# Side-Chain Replacements in a Three-Helix Minibinder Against a GIN-Domain Adhesin Head

## The chemical problem

The target is a putative auto-transporter adhesin head GIN domain-containing protein from Hymenobacter. The chosen site joins two unlike surfaces. One is greasy and aromatic, formed by W83, F87, W89 and M92. The other is polar, with serines and aspartates on neighbouring strands and glycine-rich loops between them. Glycines offer no side chain to grip, but they leave backbone groups exposed. A binder has to satisfy both surfaces at once.

Target sequence: MATSPLTRLFGTAVAVALATTGALAQQRQARPVSGGFQQVESSGGIDVYLTQGPAAAVAVEAMPDALPHIVTEVRNGTLSIHWEQGFSWQKMTSWNGLSGRQRSVRVYITAPRLTGLALSGGADAHGQTPLSADDFSIQASGGSDVTLALQAKTVRAESSGGSDVTLTGKVERQDMRFSGGSDYHGFGLQSTIATISASGGSDADVWVDGELTANASGGSDLRYKGNGRLTNPRRGEDNDDIKHVR

The starting design was a minibinder of 69 residues. Its second helix did most of the work: I30 and F33 met the aromatic patch, F34 packed against G44, G45 and M92, and D31 hydrogen-bonded to S43. The third helix added contacts to W89.

Starting design: MTEKEKLREKMKEVAVDFLEKAKERNLTEIDLFFDLEDVMEKSGFDLSEEEEREVFEEVMEEFVKKLNQ

Predicted structure:
């Protein structure tokens, strides 16, 4: 018979840590959304979490002191998410007694149909479900990162300022423009036709099974996989930085 | 270049790119704040927290003025 574990536990009985619930927990606030939207725009370090589902819903999760300063509004089919105008960057610094997680702002978005994202100011986007679309557009700048699974006819992305894009799924056509040290991680996105431009130390990974048109310059590297053919490089373009990996 | 000068130059590069994007978008000084905070978090320069803050605030003040012009 096994010996009692109590003798060993007595020697390791460190005081039970009391779990404390703080009054400083973030709160999730539903935001009324009048009018339809298919585009999402976020900035100011406000991260978005995207779910494709039948009923549109928007909720902001932040510390209570931050919630009144986060604007969510729909204009011309775009859900715009940003800090209120006139909110001073010095107030962000005065919150130094709070951890970075306590300062974070997250917005959870459910929409039946999304066609694009525009992100800046360190605002990241995370797809929580695959997104289905005919055409989907992505603009990312200022260290904003995007991770999505897409099923679409076309996707277009423009990324700069160290903003990275990771895509998975399947499209017929992708058109990708990356600059300013921004990277494209697209080996998980199957495509038939790809047009890729990378510059300013930006790297791109692409999966293409038909035609690839590519331009890599300014210390940028492009890698492609699949059965696609690199076609019609422009005269005078530097193609030494384009590699077919299998 | 000193480590402090390297950080300043990297932040200014990011801030210049920010100003170009701000011509086409509704961007605020909070957006610049997070752009520059990202530089500090990723930099790895051998600087004290006070030295990093000094550079951050210097660049913020300069470029917030430019943004508001």
């Amino acid at each position: 018979m096994a010996t009692s574990p109590l003798t060993r536990l007595f020697g390791t009985a460190v005081a039970v840590a009391l779990a404390t619930t703080g009054a400083l927990a973030q709160q999730r606030q539903a935001r009324p959304v009048s009018g339809g939207f298919q585009q999402v725009e976020s900035s100011g370090g406000i991260d978005v979490y995207l779910t494709q589902g039948p009923a549109a819903a928007v909720a902001v999760e932040a510390m209570p002191d931050a919630l009144p300063h986060i604007v969510t509004e729909v204009r011309n089919g775009t859900l715009s998410i940003h800090w209120e105008q006139g909110f001073s960057w010095q107030k962000m610094t005065s919150w130094n007694g709070l951890s970075g997680r306590q300062r974070s702002v997250r917005v959870y978005i459910t929409a039946p149909r999304l066609t694009g994202l525009a992100l800046s100011g360190g605002a990241d986007a995370h797809g929580q479900t695959p997104l289905s679309a005919d055409d989907f557009s992505i603009q990312a700048s200022g260290g904003s990162d995007v991770t999505l699974a897409l099923q679409a006819k076309t996707v277009r992305a423009e990324s700069s300022g160290g903003s990275d894009v990771t895509l998975t799924g399947k499209v017929e056509r992708q058109d990708m423009r990356f600059s300013g040290g921004s990277d494209y991680h697209g080996f998980g996105l199957q495509s038939t036709i790809a047009t890729i431009s990378a510059s300013g130390g930006s790297d791109a990974d692409v999966w293409v099974d038909g035609e690839l048109t590519a331009n890599a310059s300014g210390g940028s590297d492009l890698r492609y996989k699949g059965n696609g053919r690199l076609t019609n490089p422009r005269r005078g373009e530097d193609n030494d930085d384009i590699k077919h990996v299998r | 270049m000193t480590e402090k000068e390297k950080l300043r130059e990297k932040m200014k590069e990011v801030a210049v790119d920010f100003l170009e994007k701000a011509k086409e978008r509704n961007l605020t000084e909070i957006d610049l704040f997070f752009d520059l905070e990202d530089v500090m978090e990723k930099s790895g320069f051998d600087l004290s927290e006070e030295e990093e803050r000094e550079v951050f605030e210097e660049v913020m003040e300069e470029f917030v003025k430019k943004l508001n012009q």

Both the structures and the effects on binding described here were computed with a model, not measured, and whether any of these designs really binds is unknown. Each variant was compared with the working design, meaning the best design so far.

## E29D

The complex between the target and the E29D variant was predicted to bind less tightly than the working design, which stayed as it was. Binder residue E29, on helix 2, had packed on target W89 and hydrogen-bonded to that residue's backbone. The replacement kept the negative charge and shortened the side chain by one carbon. The model did not place the variant's interface with confidence, so the contacts do not show why the prediction worsened.

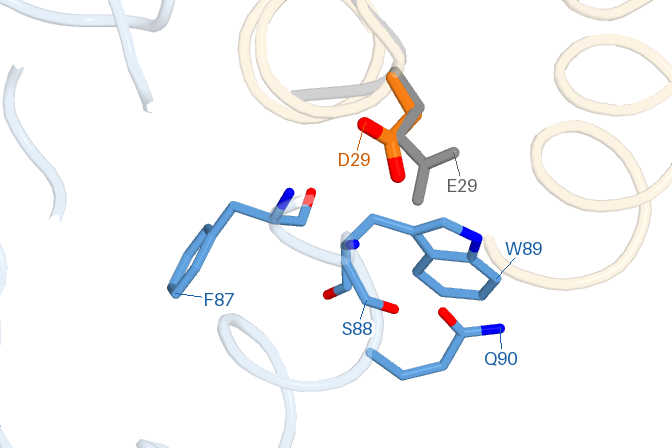
Close-up of E29D, laid onto the earlier design's pose, near target residues S88 and W89, with the old side chain in gray, the new one in orange and the target in blue. In every panel, a dashed line is a polar contact in that particular model; a bond that most other predictions lack is treated as absent in the text.

## I30S

Computed for I30S against the working design, the outcome was strongly negative for binding, and the replacement was not kept. I30 sits on helix 2 and had packed on W83, F87, W89 and M92, the heart of the target's greasy patch. No reliable pose was obtained for the serine variant. Serine is small and polar, so it probably could not replace the hydrophobic surface that isoleucine had offered there.

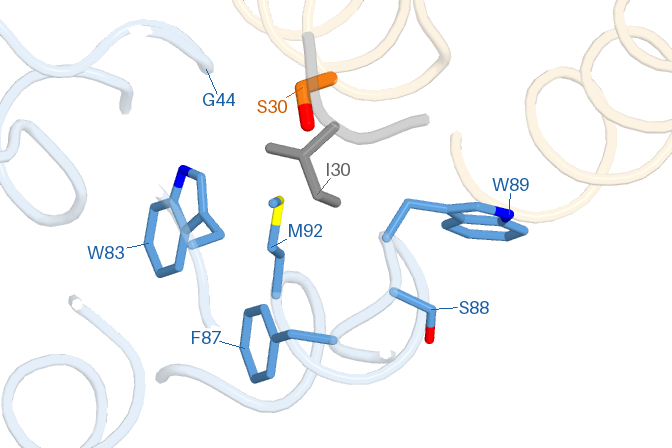
Close-up of I30S near target residues W83, F87, W89 and M92.

## R25K, D35S, D38K and V39N

With R25K, D35S, D38K and V39N together, the predicted affinity of the binder for the target rose by a large margin, and all four replacements were carried forward. R25 lies in the loop before helix 2, and the other three positions lie on that helix, facing the target's glycine loops.

Position 25 made only marginal contact before and after. D35 had grazed G121, G122 and G142, whereas S35 packed on G142 and hydrogen-bonded to its backbone. D38 had come no closer than the edge of G143, whereas K38 formed a salt bridge with D124 and a hydrogen bond to the backbone of G122. V39 had no steady contact, and N39 gained a hydrogen bond to the backbone of G161. The unchanged K42 now formed salt bridges with D145 and D164, while F56 lost its packing on W89.

A likely reason is charge: two binder aspartates left a region rich in target aspartates, and a lysine arrived. The shares of the four replacements cannot be separated here.

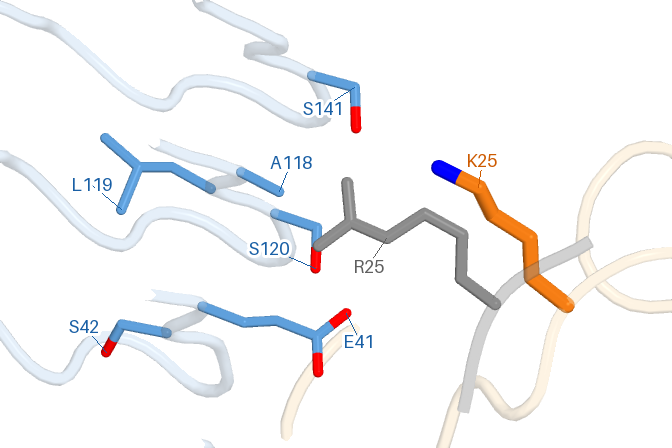
Close-up of R25K near target residues A118, S120 and S141.

## E57L

Carrying E57L, the binder was predicted to be essentially unchanged in binding relative to the working design, and the replacement was not adopted. E57, on helix 3, had packed on W89, and L57 made no steady contact with the target. Elsewhere, F18 gained packing on G142 and E24 a hydrogen bond to S141, while E29 and N39 lost their hydrogen bonds to the backbones of W89 and G161. The flat result suggests that the contact made by E57 contributed little, or that the other changes offset its loss.

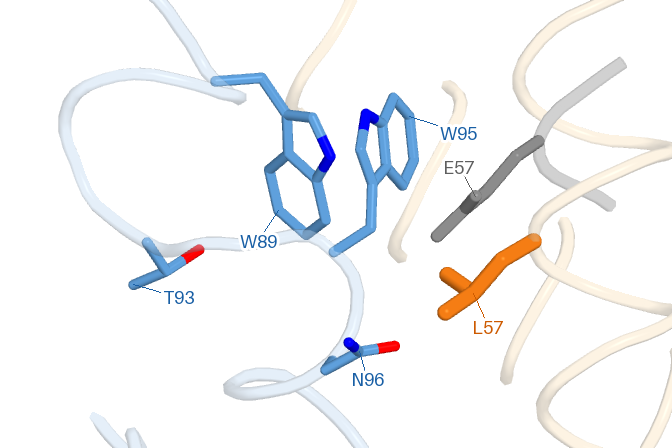
Close-up of E57L near target residues W89 and T93.

## K38D

The complex between the target and the K38D variant was predicted to bind far less tightly than the working design, so K38 was retained. This replacement tested position 38 alone. K38 had bridged to D124 and hydrogen-bonded to the backbone of G122. D38 lost both interactions and lay close to target D145, a like charge. The pose shifted, and K42 lost its salt bridge with D164. Repulsion between carboxylates, together with the lost salt bridge, is the probable cause.

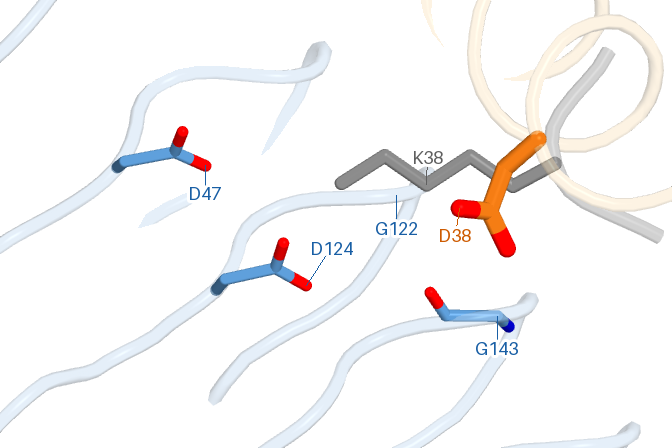
Close-up of K38D near target residues G122, D124 and G143.

## D31Q

Computed for D31Q against the working design, the outcome was negative for binding, and D31 stayed. In the working design this helix 2 residue hydrogen-bonded to the backbone of G44 and packed on G121. Q31 kept the packing but lost the hydrogen bond. E29 and N39 also lost hydrogen bonds, as they had in the E57L variant, whose predicted binding held level, so those losses alone are a poor explanation. The missing link to G44 is the more likely one: glutamine is longer than aspartate and carries no charge.

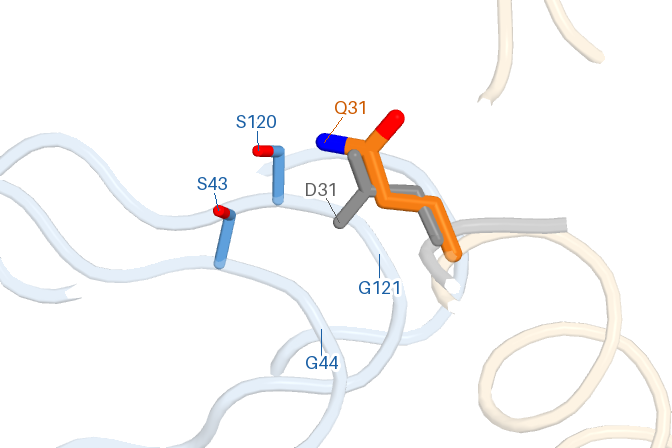
Close-up of D31Q near target residues S43, G44 and G121.

## E29D on the new background

With E29D, now tried alongside K25, S35, K38 and N39, the predicted affinity of the binder for the target rose, and the replacement was carried forward. The same change had been predicted to weaken the starting design, so its effect depended on the surrounding sequence.

At the position itself little changed: D29, like E29, packed on S88 and W89 and hydrogen-bonded to the backbone of W89. The differences lay on helix 1, where D17 gained a hydrogen bond to S160, and K21 gained one to S160 as well as packing on S141. I30 and E57 lost their packing on W89. The shorter acid may have let the binder settle closer to the serines, though the contacts do not prove it.

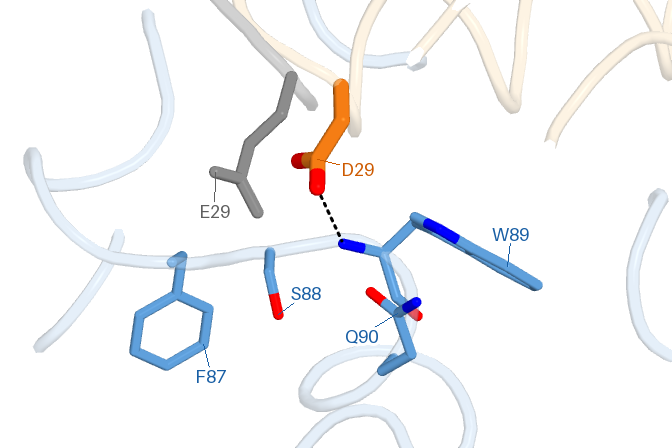
Close-up of E29D in the later background, near target residues S88 and W89.

## V14L, K38E, M40R and F56Y

Carrying V14L, K38E, M40R and F56Y, the binder was predicted to be severely impaired in binding relative to the working design, and none of the four was kept. V14, on helix 1, had only grazed G161, and M40 and F56 had no steady contact. K38 was the one residue of the four with a substantial role, bonded to D124 and the backbone of G122 and packed on G143. No trustworthy pose emerged for the variant. K38E again put a negative charge where a lysine had met an aspartate, which probably contributed, but the set does not isolate it.

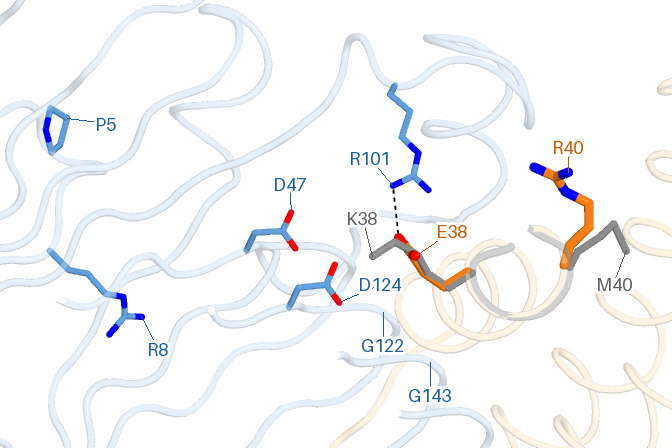
Close-up of K38E and M40R near target residues G122, D124 and G143.

## D17E, K25A, D31N and E52S

The complex between the target and the variant with D17E, K25A, D31N and E52S was predicted to bind far less tightly than the working design, which remained in place. E17 lost the hydrogen bond that D17 had made to S160. N31 kept the bond to the backbone of G44 and the packing on G121 but lost the bond to S43. K25 had made only marginal contact, and E52 none.

The pose also shifted: K21 lost its contacts with S141 and S160, D29 lost its hydrogen bond to W89, and R53 came close to target R103, a like charge. The broad loss of polar contacts fits the prediction, but no single replacement can be blamed.

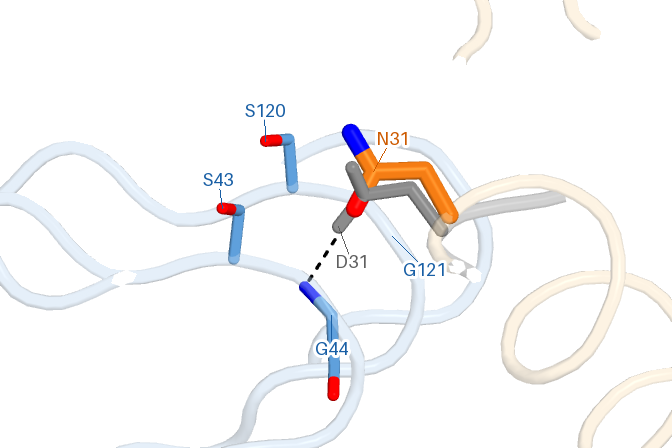
Close-up of D31N near target residues S43, G44 and G121.

## D17H, D29F, S35H and K42N

Computed for D17H, D29F, S35H and K42N against the working design, the outcome was strongly negative for binding, and all four were dropped. Each replaced a residue in active use. D17 had bonded to S160, D29 to the backbone of W89, and S35 to the backbone of G142. K42 had bridged to D145 and D164 and bonded to the backbone of G162. The variant's pose was too uncertain to interpret. Asparagine carries no charge, so the loss of both K42 salt bridges is a plausible contributor among several.

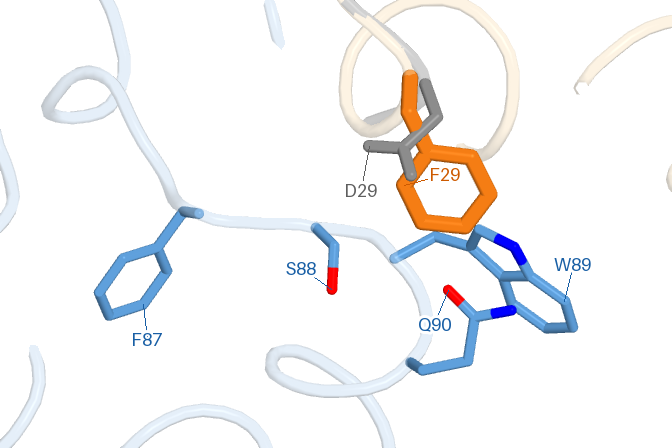
Close-up of D29F, laid onto the earlier design's pose, near target residues F87, S88 and W89.

## D17N, D29S, N39K and M60K

With D17N, D29S, N39K and M60K, the predicted affinity of the binder for the target fell sharply, and the working design stood. D17 and D29 had made the polar contacts already described, N39 had hydrogen-bonded to the backbone of G161, and M60, on helix 3, had packed on W89. Again the model gave no dependable interface. M60K exchanged a hydrophobic side chain for a charged one beside a tryptophan, which may have hurt, but its effect cannot be separated from the other three.

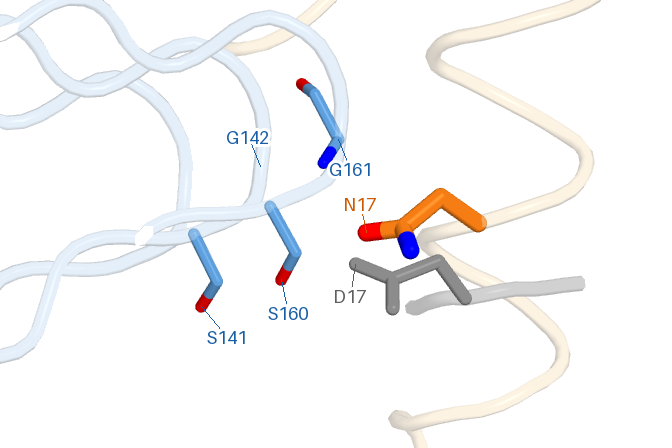
Close-up of D17N near target residues S160 and G161.

## E41G

Carrying E41G, the binder was predicted to be about unchanged in binding relative to the working design, and E41 was kept. Neither E41, on helix 2, nor its glycine replacement held a steady contact with the target. K38 gained a hydrogen bond to the backbone of G143, with no clear predicted benefit. With no contact at position 41 to lose, a flat result is unsurprising.

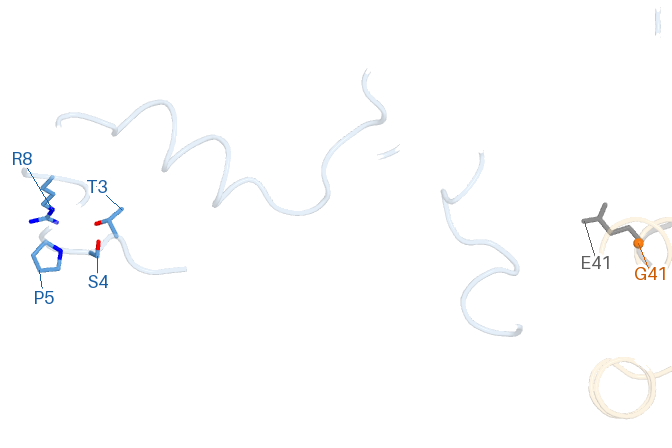
Close-up of E41G near target residues T3, P5 and R8.

## K21A

The complex between the target and the K21A variant was predicted to bind less tightly than the working design, so K21 was retained. This helix 1 lysine had packed on S141 and hydrogen-bonded to S160. A21 made no steady contact, the pose shifted, and D17 lost its own hydrogen bond to S160. Alanine is too short and nonpolar to replace what the lysine did, which probably explains the decline.

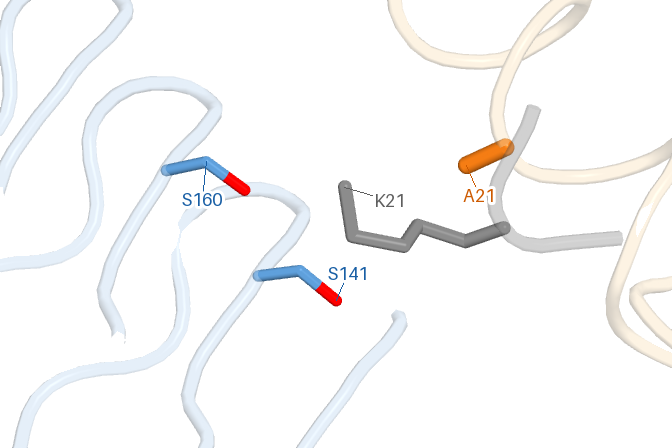
Close-up of K21A near target residues S141 and S160.

## E41D

Computed for E41D against the working design, the outcome was about flat for binding, and the replacement was not adopted. Like E41, D41 had no steady contact with the target, and K38 again gained a hydrogen bond to the backbone of G143. The change kept the charge and touched nothing on the target, in keeping with the small effect.

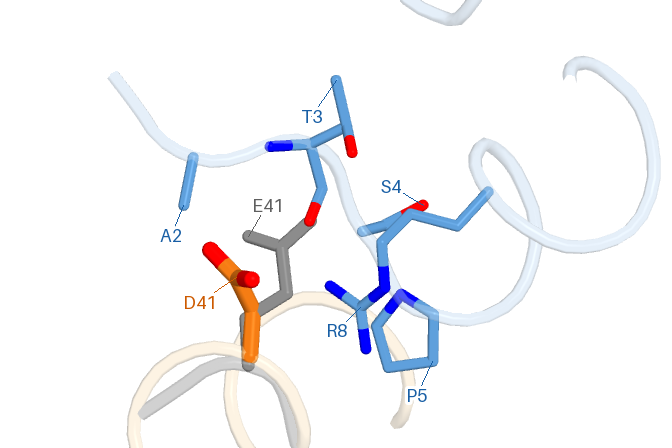
Close-up of E41D near target residues T3, P5 and R8.

## D29E, F34Y, E41A and F56Y

With D29E, F34Y, E41A and F56Y, the predicted affinity of the binder for the target fell, and none of the four was carried forward. E29 still packed on W89 but lost the contact with S88 and the hydrogen bond to the backbone of W89. Y34 kept the packing of F34 on G44, G45 and M92, Y56 gained packing on W89, and position 41 remained without contact. The return to glutamate is a reasonable suspect, since E29D had been predicted to help on this background, but the four were not tested apart.

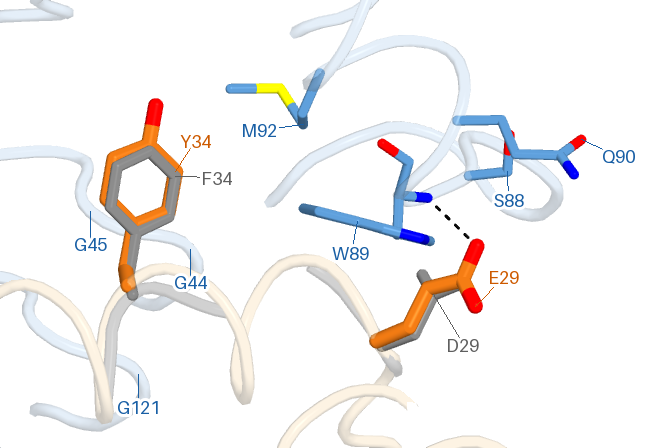
Close-up of F34Y and D29E near target residues G44, S88, W89 and M92.

## The final design

The best design overall was the working design that carried R25K, E29D, D35S, D38K and V39N. It was predicted to bind far more tightly than the starting design.

Final design: MTEKEKLREKMKEVAVDFLEKAKEKNLTDIDLFFSLEKNMEKSGFDLSEEEEREVFEEVMEEFVKKLNQ

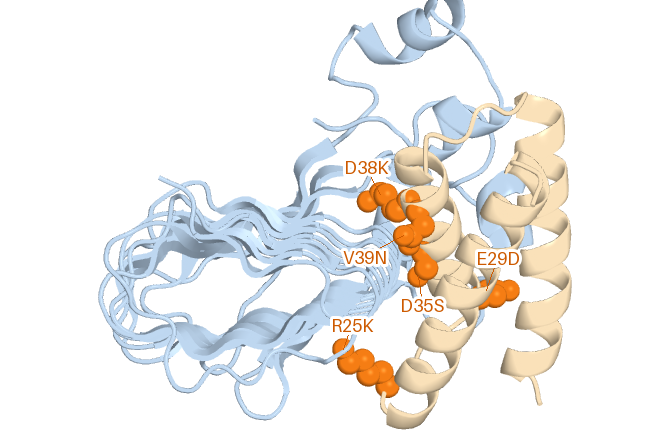
The whole final complex, with the target in pale blue, the binder in pale orange and the side chains that differ from the start as orange spheres.

## What this target wants from a binder

The predictions favor a second helix that serves both surfaces. Towards W83, F87 and M92 they favor a hydrophobic side chain at position 30, where serine alone was strongly unfavorable. F33, F34 and M60 also pack on the greasy patch, but F33 was never varied, and F34 and M60 were changed only in groups.

Towards the target's aspartates, the predictions favor lysine. The evidence is clearest at position 38, where aspartate alone was predicted to be severely damaging. K42 appears to play a similar part, though it was replaced only alongside other residues. On helix 1, K21 is supported by its own replacement with alanine.

Near the glycine loops, small polar side chains that reach the backbone seem to suit the site. D31 is supported by the single change to glutamine, whereas S35 and N39 arrived in a group and their separate worth is unknown. Aspartate at position 29 was favored only once the other replacements were in place. D17 bonds to S160, but it too was changed only in groups.

Positions 41 and 57 tolerated single changes with little predicted effect. What the predictions most clearly advise against is an acidic side chain at position 38, facing the target's own aspartates, and a small polar one at position 30, in the aromatic patch.